# Tuning a minibinder against a Microbacterium DUF1653 protein

The target is a DUF1653 domain-containing protein from Microbacterium, possibly one domain of it. Its site spans several strands and the loops and short helix beside them.

Target sequence: MGLPSGAQGGSHRRREDNMDRVIDPRFESRQVTDDEWLIVDHRYGPNDLRGTVACVYRVEDGVVDVVWLRDLPLAGCYQTVFDVLEDIRRFYVHEEHKHLHAV

Starting 93-residue minibinder: MESLIKFFRKFFGKKDNPKLNRKLEKLLEEYIRKMPKMNPKERRKHYKKVIRKVVDLMYEAHKEGGGKISIDFLIFVVRQIRKYYKEFKKKKR

A model of the two together, with the target as the first chain:
């Protein structure tokens, strides 16, 4: 009886990205009105204004306008509020990698 | 136009931070004066820049006052500044 224990990383194949999203989603869109969202950063307390990232407004179907409350070099217009969230998440992942390699 | 000015005068006259109120009032008076003189591309950039300046002032006042400025109030202020910008879009249709 050998020990054929796995180099297989797939043996506990639950979707860890789903668990990460359930446990600690950093950025969230909060709908304020039918046509208005606030994007918040949960790394700040619930009453800390620094946690506000952007106000997002529906201009027409498939077009949202973004007012950045944080100084981010990102677009001012997207198709949906979820595209704004995705771009924010991608930016912060890229910034983390950039700091790790810039040393 | 008149509703934006009236709103901010009512707000500024009732808040217990007169230094912040004076800075915001000057910023918004300049905003109201400059926007009509700009083209559409300039107005789109400018109103977002003004919002950044107003938000920065609100961050400083929030920090000094121990958290007395609510997120709901920040959202409302941003919405009112944007409303003025939108008046120019409606007129140009």
């Amino acid at each position: 009886m050998g020990l054929p224990s796995g180099a297989q990383g797939g043996s506990h194949r639950r979707r860890e990205d789903n668990m990460d999203r359930v446990i600690d989603p950093r950025f969230e869109s909060r709908q304020v009105t039918d046509d208005e969202w606030l994007i918040v950063d949960h790394r700040y307390g619930p009453n800390d204004l620094r946690g506000t990232v952007a106000c997002v407004y529906r201009v027409e179907d498939g077009v949202v306008d973004v007012v950045w409350l944080r100084d981010l070099p990102l677009a001012g217009c997207y198709q949906t509020v979820f595209d704004v969230l995705e771009d924010i998440r991608r930016f912060y992942v890229h910034e983390e990698h950039k700091h790790l390699h810039a040393v | 136009m008149e509703s934006l000015i009236k709103f901010f005068r009512k707000f500024f006259g009732k808040k217990d931070n007169p230094k912040l109120n004076r800075k915001l009032e000057k910023l918004l008076e300049e905003y109201i004066r400059k926007m009509p003189k700009m083209n559409p591309k300039e107005r789109r950039k400018h109103y977002k820049k003004v919002i950044r300046k107003v938000v920065d002032l609100m961050y400083e006042a929030h920090k000094e006052g121990g958290g007395k400025i609510s997120i709901d109030f920040l959202i409302f202020v941003v919405r009112q500044i944007r409303k003025y910008y939108k008046e120019f879009k409606k007129k140009k249709r």

All structures and binding changes here are a model's evaluation of predicted interfaces, not measurements.

The binder's helix 3 reaches target L49, D65, V67 and L69, while helix 4 lies across target V32, E36, L38, C55 and Y57. Each round mutates the parent, the best design so far. Residues are the binder's unless marked as the target's.

## Round 1: R to K at position 44, V to L at position 78

The pair is predicted to be deleterious. K44 gives up arginine's bonds to target D65 and G76, and L78 moves from target C55 to L69. Y47, K48 and R82 also release target D65, so losing that polar network may explain the cost.

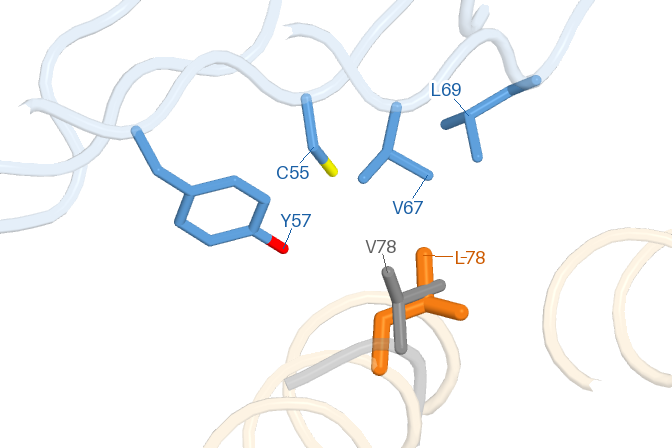
V to L at position 78 near target C55, Y57, V67 and L69, with the old side chain gray, the new orange and target residues blue. In every panel, a dashed line is a polar contact in that particular model; only those that persist from model to model count as bonds in the text.

## Round 2: I to Q at position 51, R to K at position 52

This variant is a better predicted binder and becomes the parent. In helix 3, Q51 still rests on target V67, while K52 trades arginine's contacts with target L69 and R70 for a faint one with D71. The binder shifts, bringing V55 and L74 against target L69 and I75 against target T52. The benefit may come from this repacking.

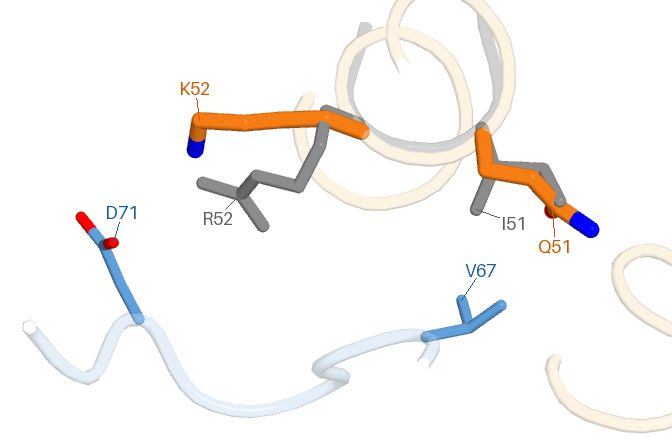
I to Q at position 51 and R to K at position 52 near target V67 and D71, with the old binder overlaid on the new pose.

## Round 3: R to E at position 44, K to R at position 48

The predicted effect is neutral, and the parent stays. E44 loses the salt bridge to target D65, but R48 keeps its own and hydrogen-bonds to the target G76 backbone. R82 also joins target D65, suggesting that this acid's positive partners can substitute for one another.

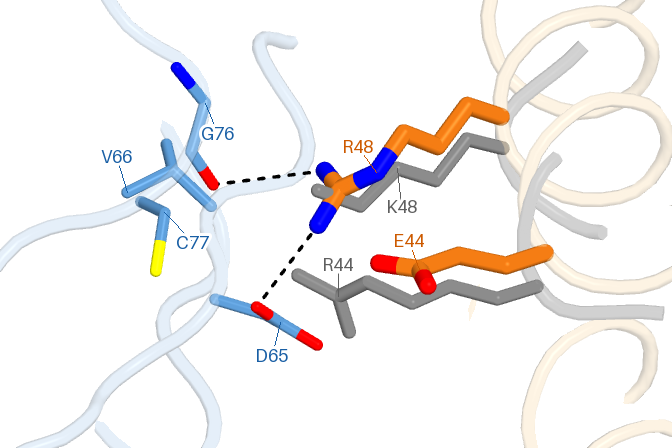
R to E at position 44 and K to R at position 48 near target D65 and G76.

## Round 4: S to A at position 70, L to E at position 74

The calculation strongly disfavors this pair and finds no reliable binding arrangement. Loop residue S70 only grazes target L49 in the parent, whereas L74 in helix 4 sits against target L49 and L69. Placing a charge between those leucines is the likelier problem.

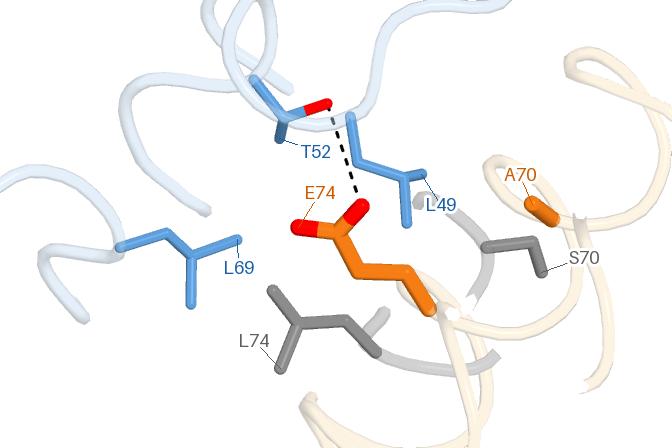
S to A at position 70 and L to E at position 74 near target L49, T52 and L69.

## Round 5: K to E at position 48, Y to D at position 59

The result is a poorer predicted binder. E48 and R44 both lose target D65, although K86 picks it up. In helix 3, D59 lacks tyrosine's packing on target L49 and its hydrogen bonds to the target L49 and L69 backbone. Both acids seem mismatched, one facing a like charge and the other a leucine.

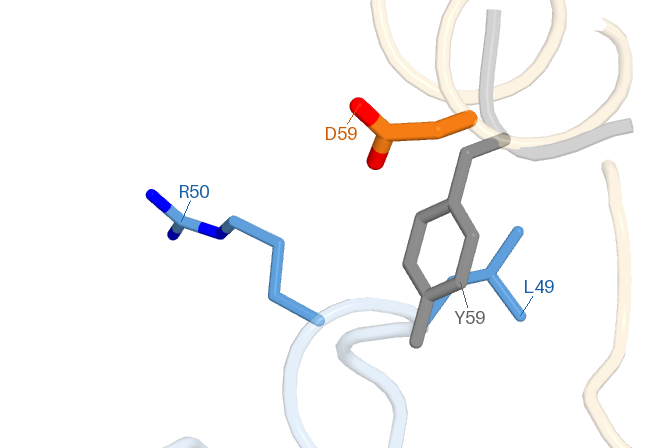
Y to D at position 59 near target L49 and R50, with the old binder overlaid on the new pose.

## Round 6: R to K at position 44, V to L at position 78

On the current parent, this pair again has a negative predicted effect. K44 does not hold target D65, and L78 only brushes target C55, Y57 and V67, where valine fits closely. L74 and I75 lose packing too, so leucine may be displacing helix 4.

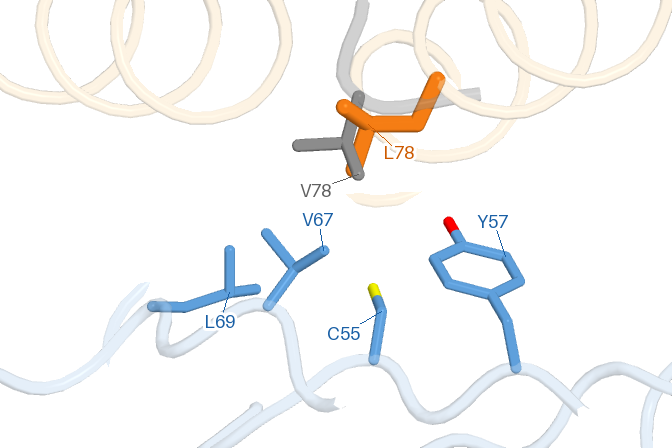
V to L at position 78 beside target C55, Y57 and V67.

## Round 7: R to I at position 79, R to Y at position 82, K to M at position 86

A much weaker binder is expected, and its placement is uncertain. In the parent, R79 pairs with target E36, R82 lies on target Y57, and K86 skims target D35. Stripping positive charge from helix 4 beside these acids is a plausible cause.

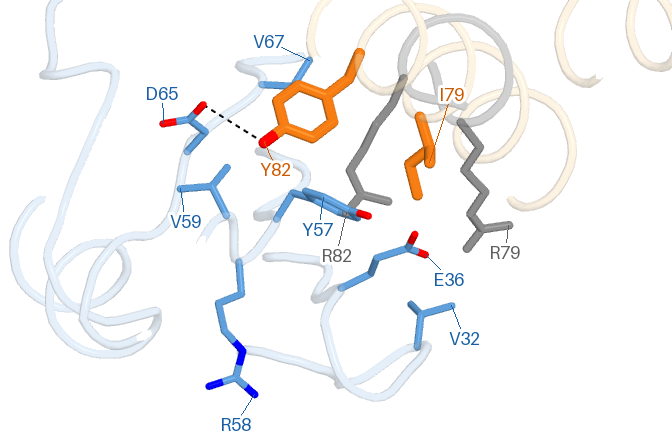
R to I at position 79 and R to Y at position 82 near target E36, Y57 and D65.

## Round 8: K to G at position 48, L to Y at position 74, K to V at position 89

The combination is predicted to be severely deleterious, with no dependable model of the complex. Glycine removes the salt bridge from K48 to target D65 and may loosen helix 3. Tyrosine brings a hydroxyl to the spot where L74 meets target L49 and L69. K89, which scarcely reaches target V59, probably matters less.

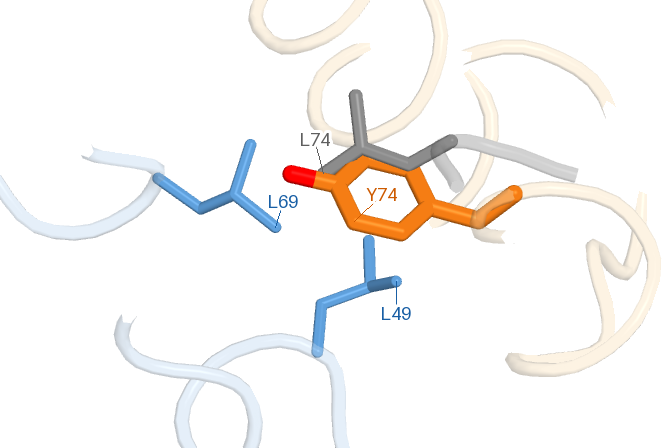
L to Y at position 74 near target L49 and L69.

## Round 9: Y to T at position 59, V to W at position 78

The predicted effect is strongly negative. T59 gives up tyrosine's contacts with target L49 and L69. W78 keeps target C55 and Y57 but exchanges target V67 for E36. The binder shifts and L74 and I75 lose contacts, suggesting that the large ring crowds the strands.

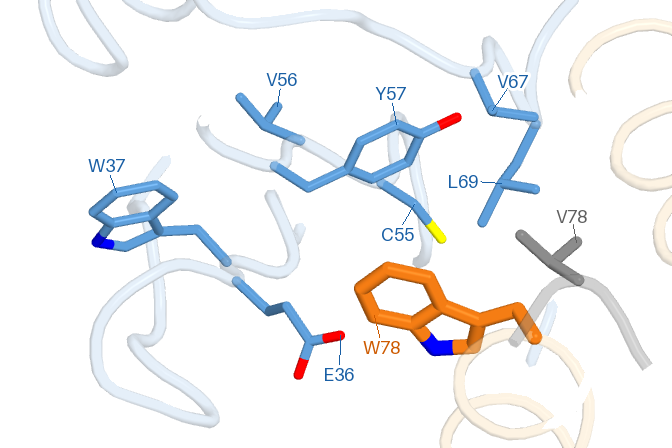
V to W at position 78 near target E36, C55, Y57 and V67.

## Round 10: K to E at position 52, K to W at position 86

These mutations are predicted to be neutral and are not kept. E52 drops a faint contact with target D71, while W86 leaves target D35 to lean on target V59. Both positions appear peripheral in this parent.

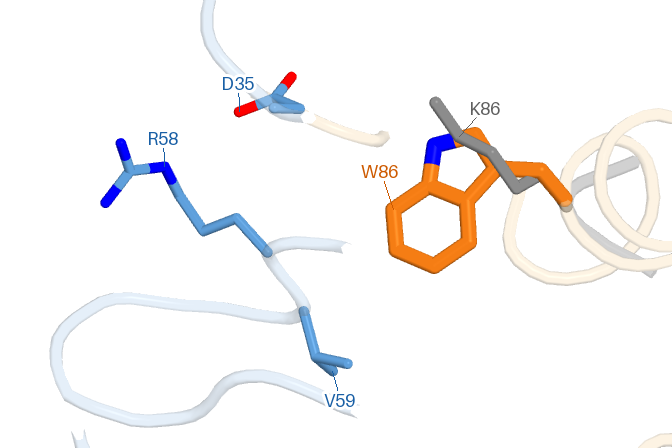
K to W at position 86 near target D35 and V59.

## Round 11: I to R at position 71, V to L at position 78

This is a far poorer predicted binder. At the start of helix 4, R71 keeps target T52, loses isoleucine's packing on target L49 and approaches the like-charged target R30. L78 retains only target V67, and K48 loses target D65. Repulsion may compound an awkward leucine fit.

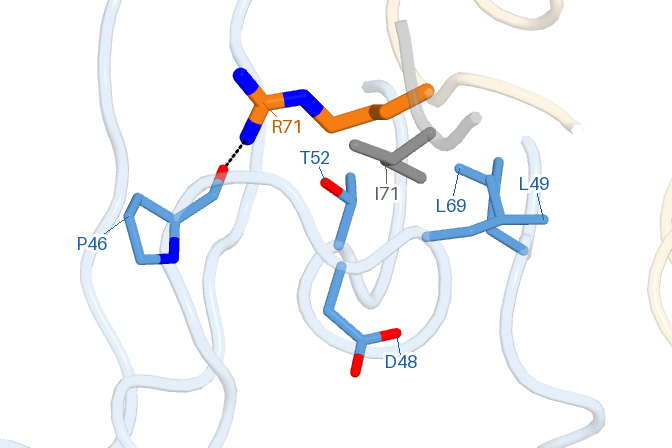
I to R at position 71 near target P46, L49 and T52.

## Round 12: V to F at position 55, Y to V at position 59, H to Q at position 62

The calculation favors this set, which becomes the parent. F55 extends valine's contact with target L69 to target L49 and T52. V59 loses tyrosine's hydrogen bonds but stays on target L49. Q62 keeps histidine's packing there and adds hydrogen bonds to the target N47 and L49 backbone.

The binder shifts, bringing Y47 and K48 onto target V67. The smaller V59 may make room for F55, though these helix 3 mutations are only tested together.

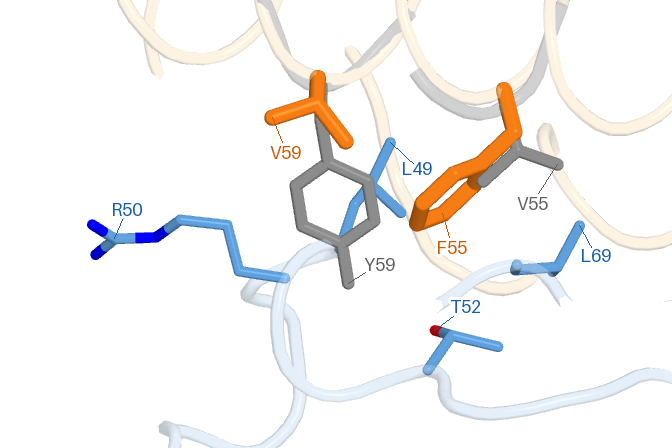
V to F at position 55 and Y to V at position 59 near target L49, T52 and L69, with the old binder overlaid on the new pose.

## Round 13: I to L at position 71, R to H at position 82

Predicted binding is essentially unchanged, so the parent stays. L71 keeps target L49 and exchanges target N47 for L38, while H82 lies on target Y57 as arginine does. Both replacements seem to preserve enough packing.

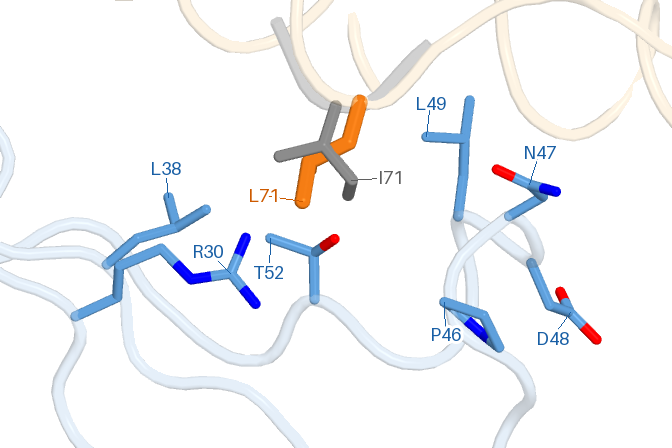
I to L at position 71 near target L38, N47 and L49.

## Round 14: Q to M at position 51, M to W at position 58

This variant is expected to bind much more weakly and cannot be placed with confidence. In the parent, Q51 rests on target V67 and hydrogen-bonds to target Y57, a bond methionine cannot readily replace. M58 just reaches target L49, and tryptophan may be too bulky there. Either could be responsible.

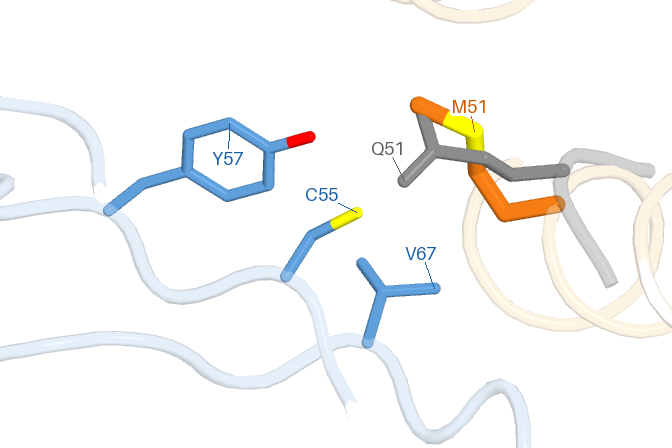
Q to M at position 51 near target Y57 and V67, with the variant overlaid on the earlier pose.

## Round 15: K to L at position 63, R to H at position 82

The calculation rates this pair as neutral, leaving the parent in place. L63 packs against target R50 where lysine has no lasting contact, and H82 keeps target Y57. I69 and I71 slip off target L49, perhaps offsetting the gain.

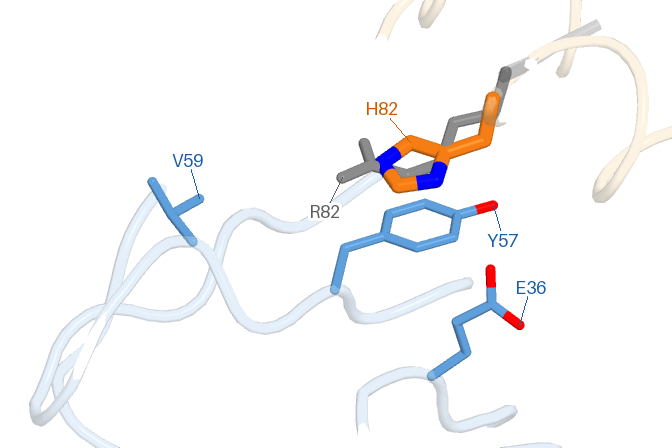
R to H at position 82 near target E36 and Y57.

## Round 16: R to K at position 44, R to H at position 82

Again the predicted effect is neutral, and neither mutation is kept. K44 now holds the salt bridge to target D65, although K48 loses its own, and H82 remains on target Y57. Lysine is evidently tolerable at 44 here, which casts more suspicion on L78 in rounds 1 and 6.

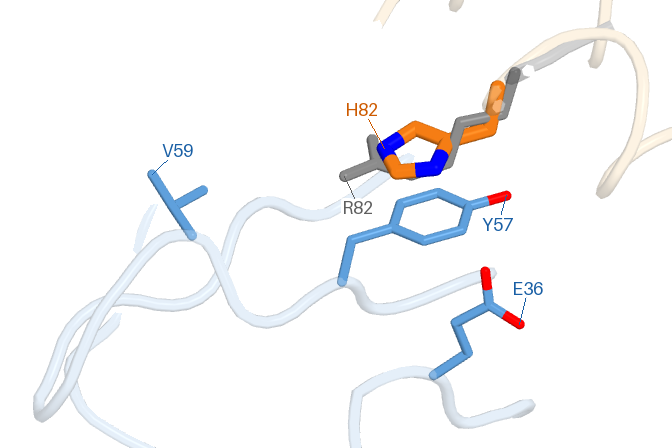
R to H at position 82 beside target Y57 and V59.

## Round 17: L to F at position 74, V to I at position 78

The variant is predicted to be neither stronger nor weaker, and the parent stands. F74 keeps target L49 and swaps target T52 for L69. I78 replaces valine's packing on target C55 with light contacts to target L38, C55 and Y57. Isoleucine shares valine's β-branching, which may help it fit.

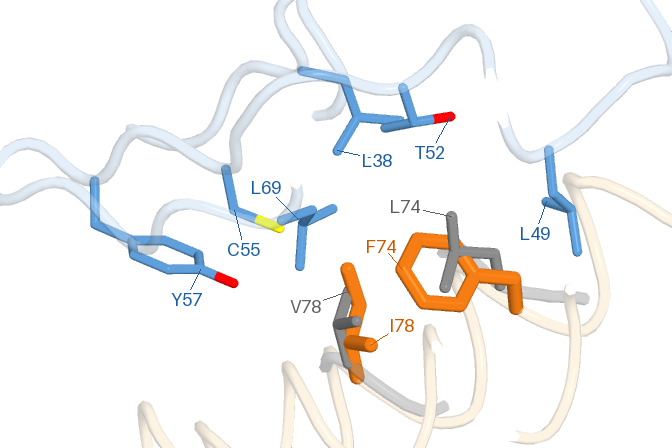
L to F at position 74 and V to I at position 78 near target L49, C55 and L69.

## The final design

The best design comes from round 12 and also carries the round 2 mutations. It is a better predicted binder than the start, with a confidently modelled interface.

Final sequence: MESLIKFFRKFFGKKDNPKLNRKLEKLLEEYIRKMPKMNPKERRKHYKKVQKKVFDLMVEAQKEGGGKISIDFLIFVVRQIRKYYKEFKKKKR

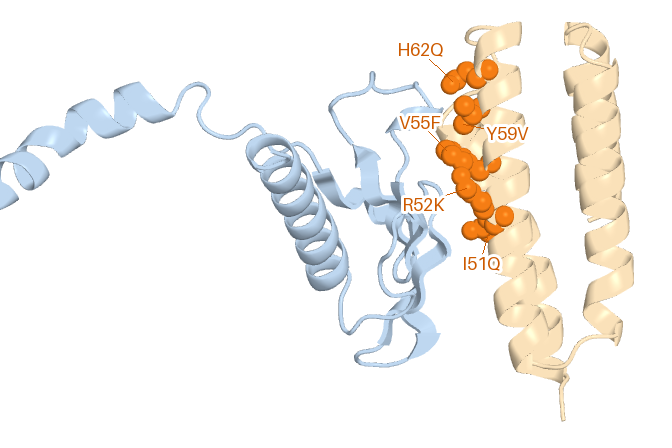
The final complex, with the target pale blue, the binder pale orange and side chains that differ from the start as orange spheres.

## What this target wants

The predictions favor a nonpolar cover for target L49, T52 and L69, built from F55, V59, I69, I71 and L74, with Q62 bonding to the neighboring target backbone. Leucine at 71 and phenylalanine at 74 are tolerated. Over the target's strands, they favor I75 on V32 and L38, a compact β-branched residue at 78 on C55, Q51 bonded to Y57, and arginine or histidine at 82 against that same ring. Positive side chains suit the acids: at 44 or 48 for target D65, and at 79 for target E36.

Disfavored designs carry E or G at 48, D or T at 59, R at 71, E or Y at 74, L or W at 78, M51 with W58, or a helix 4 stripped of its charges at 79, 82 and 86. Every round combines mutations, so these are patterns to avoid more than verdicts on single residues.